The target is a HicB family antitoxin from a type II toxin-antitoxin system of Photobacterium kishitanii. Its modelled binding site spans strands and loops, with acidic side chains among nonpolar ones. The binder is a 122-residue nanobody.

Target sequence: MKYLYPVAIELGDEKTAYGVCFPDLDGCFTAGDTYDEALINAPDAIDMYLEDLADNGKTPPIPTKIEAHINDPEYVVFLWSIIEIDVSPYMGGQ

Starting binder: QVQLQESGGGLVQAGGSLRLSCAASGNIYSSDVMGWYRQAPGKERELVAGIAYTGTANYADSVKGRFTISRDNAKNTVYLQMNSLKPEDTAVYYCAVRRWPKGGGGGPTDYWGQGTQVTVSS

Structure prediction before any mutation:
Amino acid sequence: MKYLYPVAIELGDEKTAYGVCFPDLDGCFTAGDTYDEALINAPDAIDMYLEDLADNGKTPPIPTKIEAHINDPEYVVFLWSIIEIDVSPYMGGQ
Amino acid sequence: QVQLQESGGGLVQAGGSLRLSCAASGNIYSSDVMGWYRQAPGKERELVAGIAYTGTANYADSVKGRFTISRDNAKNTVYLQMNSLKPEDTAVYYCAVRRWPKGGGGGPTDYWGQGTQVTVSS
Repeated sequence: MKYLYPVAIELGDEKTAYGVCFPDLDGCFTAGDTYDEALINAPDAIDMYLEDLADNGKTPPIPTKIEAHINDPEYVVFLWSIIEIDVSPYMGGQ
Repeated sequence: QVQLQESGGGLVQAGGSLRLSCAASGNIYSSDVMGWYRQAPGKERELVAGIAYTGTANYADSVKGRFTISRDNAKNTVYLQMNSLKPEDTAVYYCAVRRWPKGGGGGPTDYWGQGTQVTVSS
């Protein structure tokens, strides 16, 4: 079972990192010192977040669409992307 | 380190206007995002408006069309022009700066002002 999570990426520069936010994963963040590093880190951050939810008996949040967030003041960003995650490992009912 | 000082709050009648200011001191980077939050009694703090260094801005639906965020990068100051005020806008308004530190996989660092009270009477 695969979910498509929207990802908001804030531009970094010489002094700041490229920040990564996940509208559907409250409190989930990552970053990279470059754009490529931020994209590489994003799937790992999602997997860690979902593993923690599963450890506490919670299932993966249902993804929303980018269109729901594009004008949200929380996400004053340069780039939106989508990351596919196999959520099967986190769907256990135990 | 960043320090933020809000001003411009007060008591105003419904339908009126106020202009909030937030002066930032310390090292402000062009990649820092600035914004205004508000918190009414018994409610969670909510983001009202955010603005990038370039002037790109987004607003909460509840204030869109009535509030305008702007920034003066030369003065490191952000403003919130609040028009057509409603009693529901009564809250403490906080200025904030969000920064993404290098070298970490962690989240952003948030810097907060002390807040300024806005009270809208009917």

Numbering runs sequentially along each chain, not by an antibody scheme, and mutated positions always belong to the binder. All structures and binding changes here are computed, not measured in the lab. Each design is built on and compared with the reference, the best design so far.

## Design 1

Adding W to Y at position 100 and K to L at position 102, both in CDR3, should make binding far weaker. W100 lies against target A17, G19, C21 and F29 and hydrogen-bonds to E10, while K102 bonds to the backbone of target D13 and D33. The variant has no reliable pose, perhaps because tyrosine covers less surface and leucine's side chain cannot hydrogen-bond.

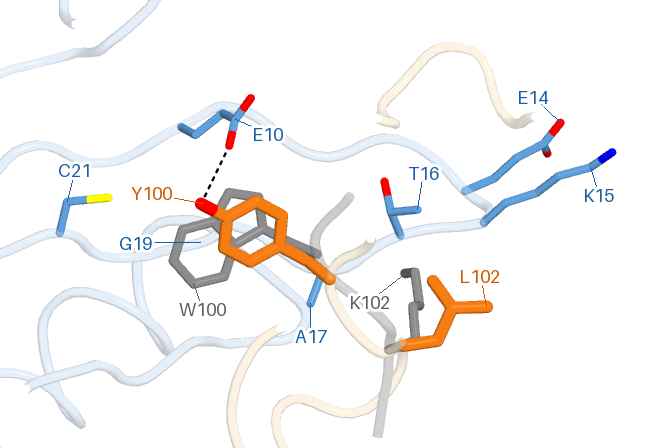
W to Y at 100 and K to L at 102 near target E10, K15 and A17, with old side chains gray, new ones orange and target residues blue. Throughout, dashed lines are the polar contacts of just the one model drawn; a bond that most other predictions lack is treated as absent in the text.

## Design 2

When K to Q at position 102 and G to N at position 103 are applied in CDR3, contact with the target should weaken greatly. No dependable pose emerges. Glutamine removes a positive charge beside target E14 and D33, and asparagine may disturb the backbone bond from G103 to target D33.

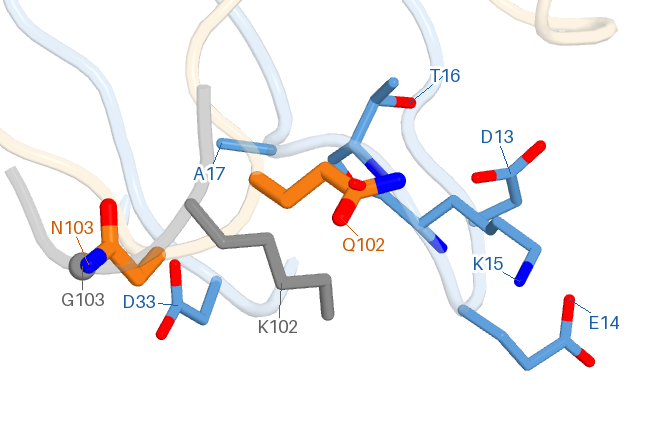
K to Q at 102 and G to N at 103, overlaid on the earlier pose near target D13, E14 and D33.

## Design 3

With T to G at position 56 (CDR2) and G to N at position 106 (CDR3), predicted engagement stays about the same. Before and after, these positions only graze target V76 and A31, respectively, so little seems at stake.

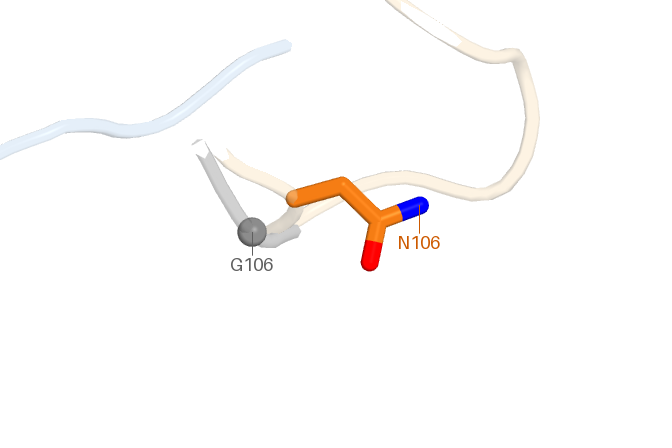
G to N at 106, with no target residue close enough to draw.

## Design 4

Compared with the reference, the binder carrying W to N at position 100 and G to H at position 105, both in CDR3, shows a large loss of predicted affinity. Its placement becomes uncertain. G105 only brushes target F29 and T30, so losing tryptophan's broad ring is the likelier cause.

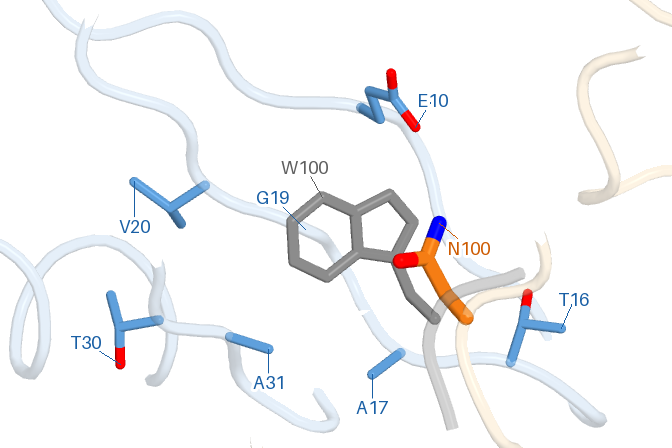
W to N at 100, overlaid on the earlier pose near target E10, A17 and G19.

## Design 5

Adding Y to D at position 59 (CDR2) and G to D at position 106 (CDR3) should make little difference to binding. Position 59 still skims target N71 and P73, and position 106 gives up only faint contact with target T30 and A31. Acids seem tolerated at these margins.

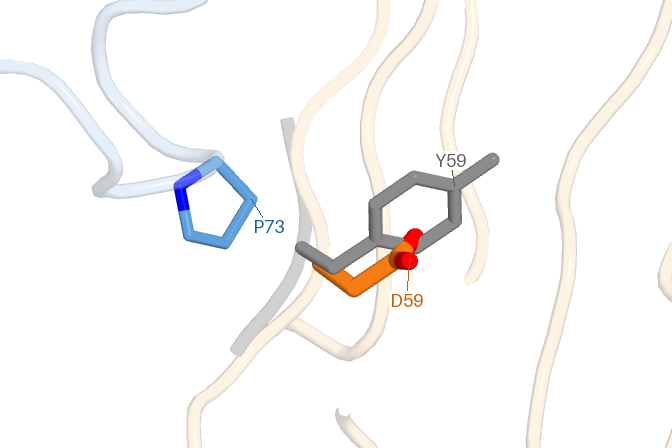
Y to D at 59 beside target P73.

## Design 6

When G to Y at position 106 and D to Y at position 110 are applied in CDR3, contact with the target should strengthen. Y106 grazes target F29 and T30, and position 110, previously without lasting contact, brushes target E74. Such light touches hardly explain the gain, though removing a negative charge near an acidic target may help. This becomes the reference.

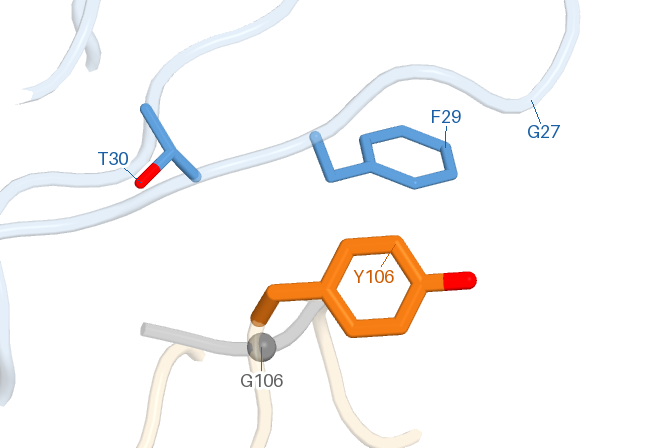
G to Y at 106 near target G27, F29 and T30.

## Design 7

With T to L at position 56 (CDR2) and P to I at position 101 (CDR3), predicted engagement is essentially unchanged. Leucine sits more fully against target V76, while position 101 still just touches target A17. The extra packing brings no evident benefit, and the reference stands.

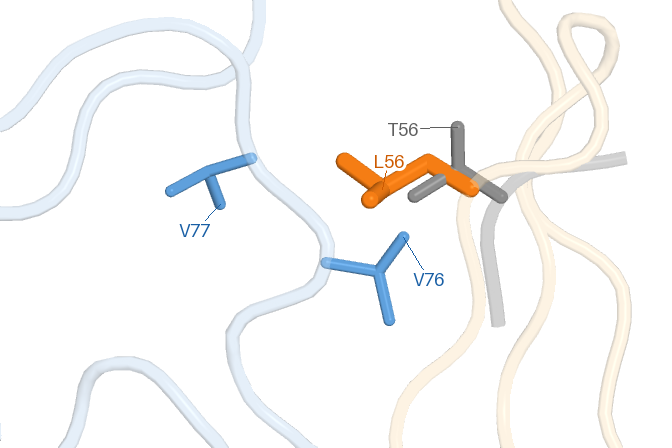
T to L at 56 beside target V76 and V77.

## Design 8

Against the reference, the binder carrying A to V at position 57 and N to D at position 58, both in CDR2, loses predicted affinity. Position 57 stays marginal. N58 hydrogen-bonds to the backbone of target I70 and D72, whereas D58 merely rests on P73. Aspartate lacks the amide's hydrogen-bond donor, a plausible cause.

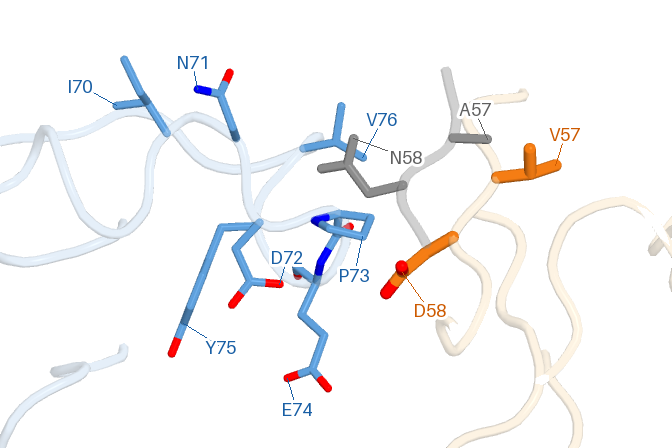
A to V at 57 and N to D at 58 along target I70 to V76.

## Design 9

Adding S to G at position 31 (CDR1) and G to I at position 107 (CDR3) should make binding tighter. Position 31 loses target T16 but bonds to D13 through its backbone, and I107 trades a light touch on target F29 for no consistent contact. The gain may be indirect, since the backbones of binder S30 and target E14 form new bonds to target D13 and binder K102, respectively, and Y106 settles against target T30. Both mutations carry forward.

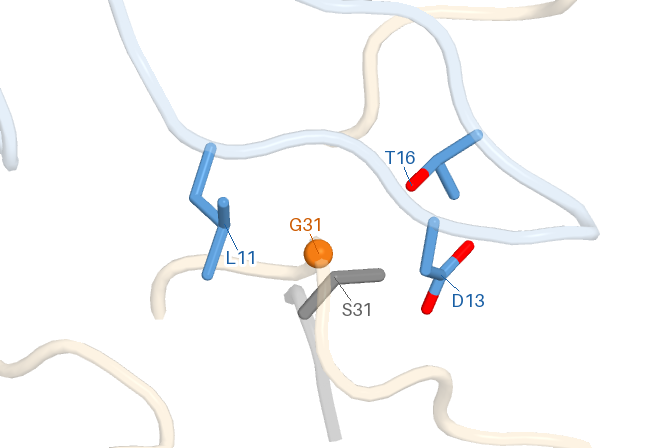
S to G at 31 near target L11, D13 and T16.

## Design 10

When V to D at position 33 (CDR1) and I to N at position 51 (CDR2) are applied, contact with the target should weaken. Position 51 stays peripheral. V33 rests on target V76, but aspartate instead puts a negative charge near target E10. Repulsion is a likely cause, and W100 also stops packing against that glutamate.

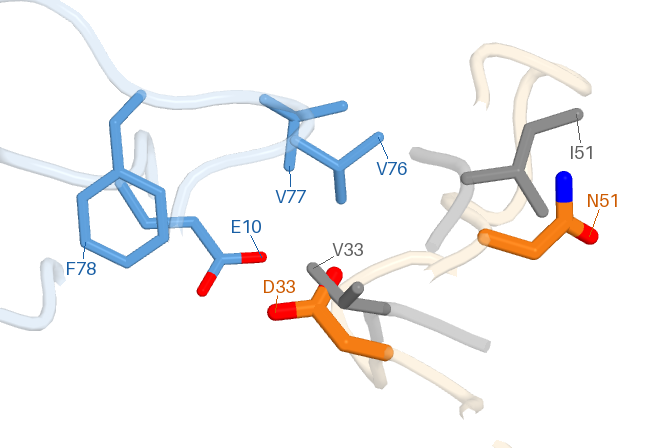
V to D at 33 and I to N at 51 near target E10 and V76.

## Design 11

With T to N at position 56 (CDR2) and P to N at position 108 (CDR3), predicted engagement wanes. T56, now resting on target V76, gives way to a glancing contact, and position 108 leaves target F29. Asparagine probably suits these nonpolar surfaces poorly.

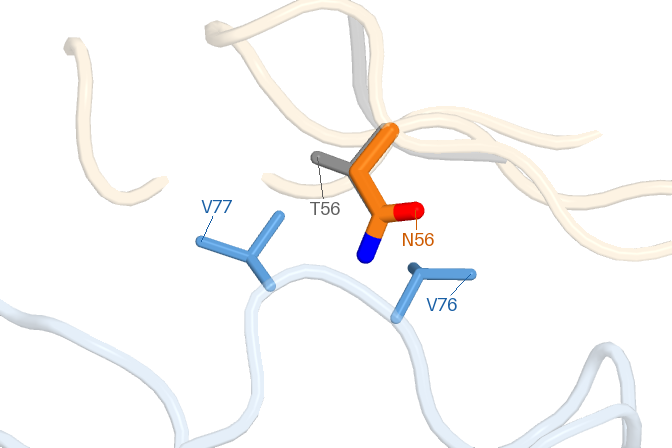
T to N at 56 near target V76 and V77.

## Design 12

Relative to the reference, the binder carrying Y to W at position 29 (CDR1) and R to E at position 98 (CDR3) shows a steep drop in predicted affinity. No trustworthy pose remains. Y29 lies on target K15 and T16, and R98 forms salt bridges with target E10 and E74. Reversing that charge is the stronger suspect, though the larger ring may contribute.

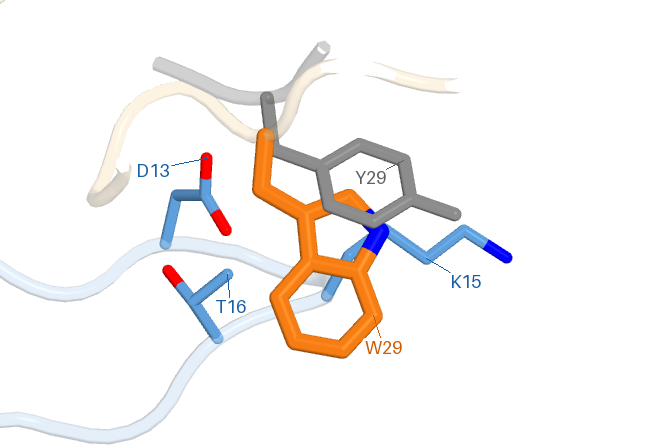
Y to W at 29, overlaid on the earlier pose near target D13, K15 and T16.

## Design 13

Adding G to R at position 50 and N to F at position 58, both in CDR2, should make binding much weaker. Where glycine barely reaches the target, arginine bonds to the backbone of target E74, but R98 loses its own bond there. F58 rests on target P73 and V76 without asparagine's bonds to I70, D72 and Y75. New packing apparently cannot replace them.

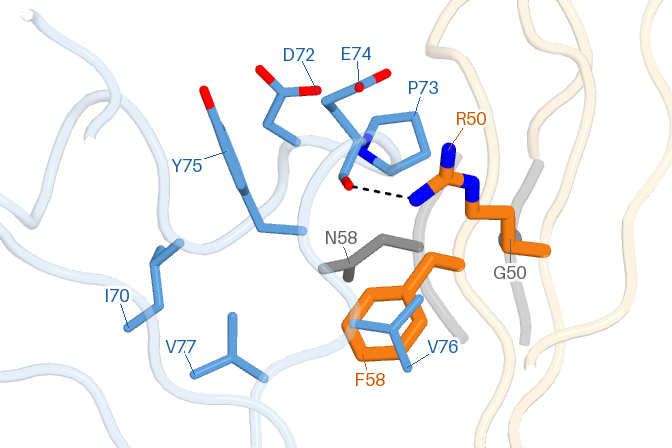
G to R at 50 and N to F at 58 along target I70 and D72 to V77.

## Design 14

When G to L at position 31 (CDR1) and T to R at position 56 (CDR2) are applied, contact with the target should strengthen. Position 31 trades its backbone bond for packing across target L11, G12, D13 and T16. Position 56 exchanges packing on target V76 for a bond to the V77 backbone. Either longer side chain could supply the gain, and both join the reference.

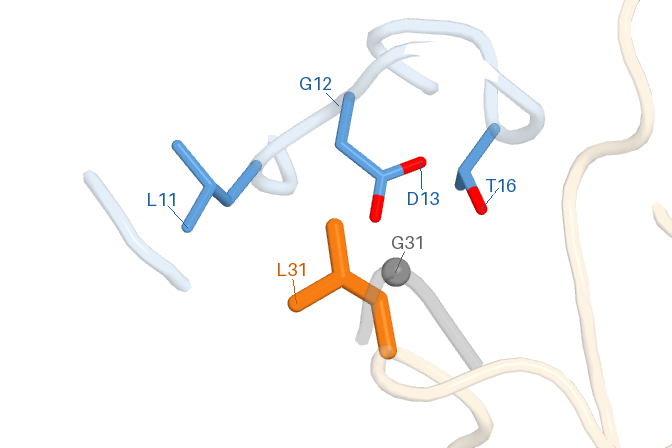
G to L at 31 near target L11, G12, D13 and T16.

## Design 15

With R to S at position 98 and P to S at position 108, both in CDR3, predicted engagement falls sharply. The binder has no convincing pose. Serine can reproduce neither the salt bridge from R98 to target E10 nor, probably, the fit of P108 against target F29.

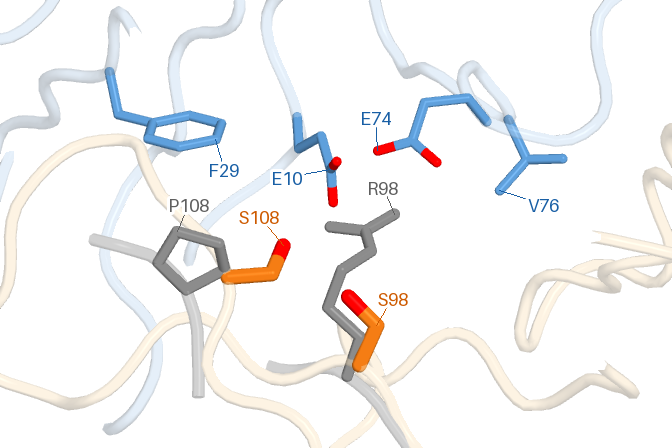
R to S at 98 and P to S at 108, overlaid on the earlier pose near target E10 and F29.

## Design 16

Compared with the reference, the binder carrying Y to S at position 29 (CDR1) and K to R at position 102 (CDR3) loses predicted affinity. Position 29 swaps packing on target K15 for a bond to D13, while S30 loses its own. Arginine keeps lysine's charge and packing and bonds to target D33, but drops the bonds to the E14 and K15 backbone. Shape may matter alongside charge.

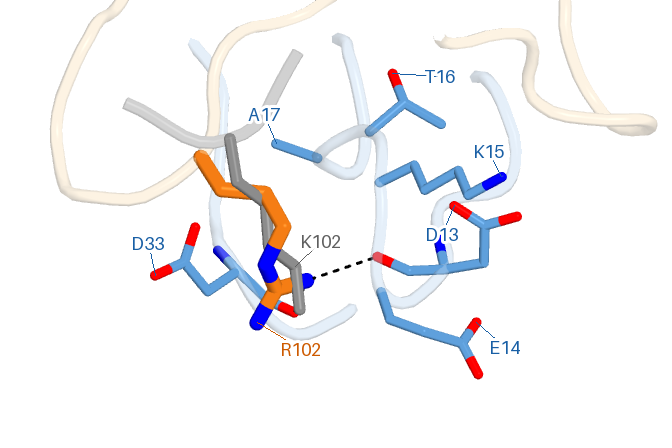
K to R at 102 near target D13 to A17 and D33.

## What the target wants

Design 14 is the best overall, with a confidently modelled interface and far stronger predicted binding than the start. It carries L31, R56, Y106, I107 and Y110.

Final binder: QVQLQESGGGLVQAGGSLRLSCAASGNIYSLDVMGWYRQAPGKERELVAGIAYTGRANYADSVKGRFTISRDNAKNTVYLQMNSLKPEDTAVYYCAVRRWPKGGGYIPTYYWGQGTQVTVSS

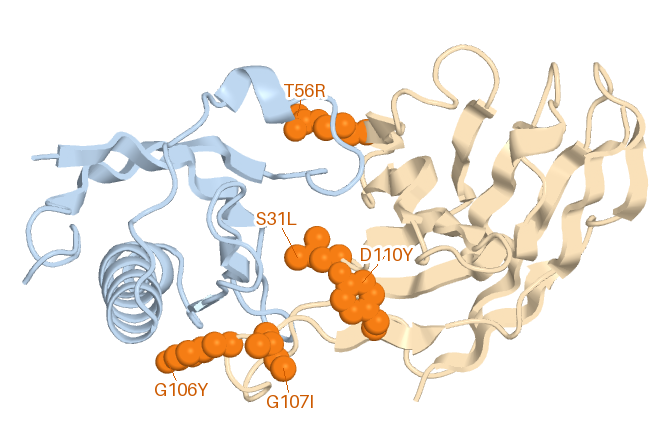
The final complex, target pale blue and binder pale orange, with side chains that differ from the start as orange spheres.

Because mutations come in pairs, individual roles are inferences. The predictions favor a CDR3 core with a large aromatic W100 across target A17, G19, C21 and F29, a positive R98 by target E10, and K102 along the target's D13 to A17 loop. In CDR2, they favor the N58 amide against the backbone of target I70, D72 and Y75.

Around this core, they favor nonpolar packing from binder L31 on target L11, V33 on V76, Y106 on T30 and A31, and I107 and P108 on F29, with the long R56 reaching the target's V77 backbone. They disfavor acids at binder positions 33, 58 and 98, polar replacements for P108, and every substitution tried for W100 or K102.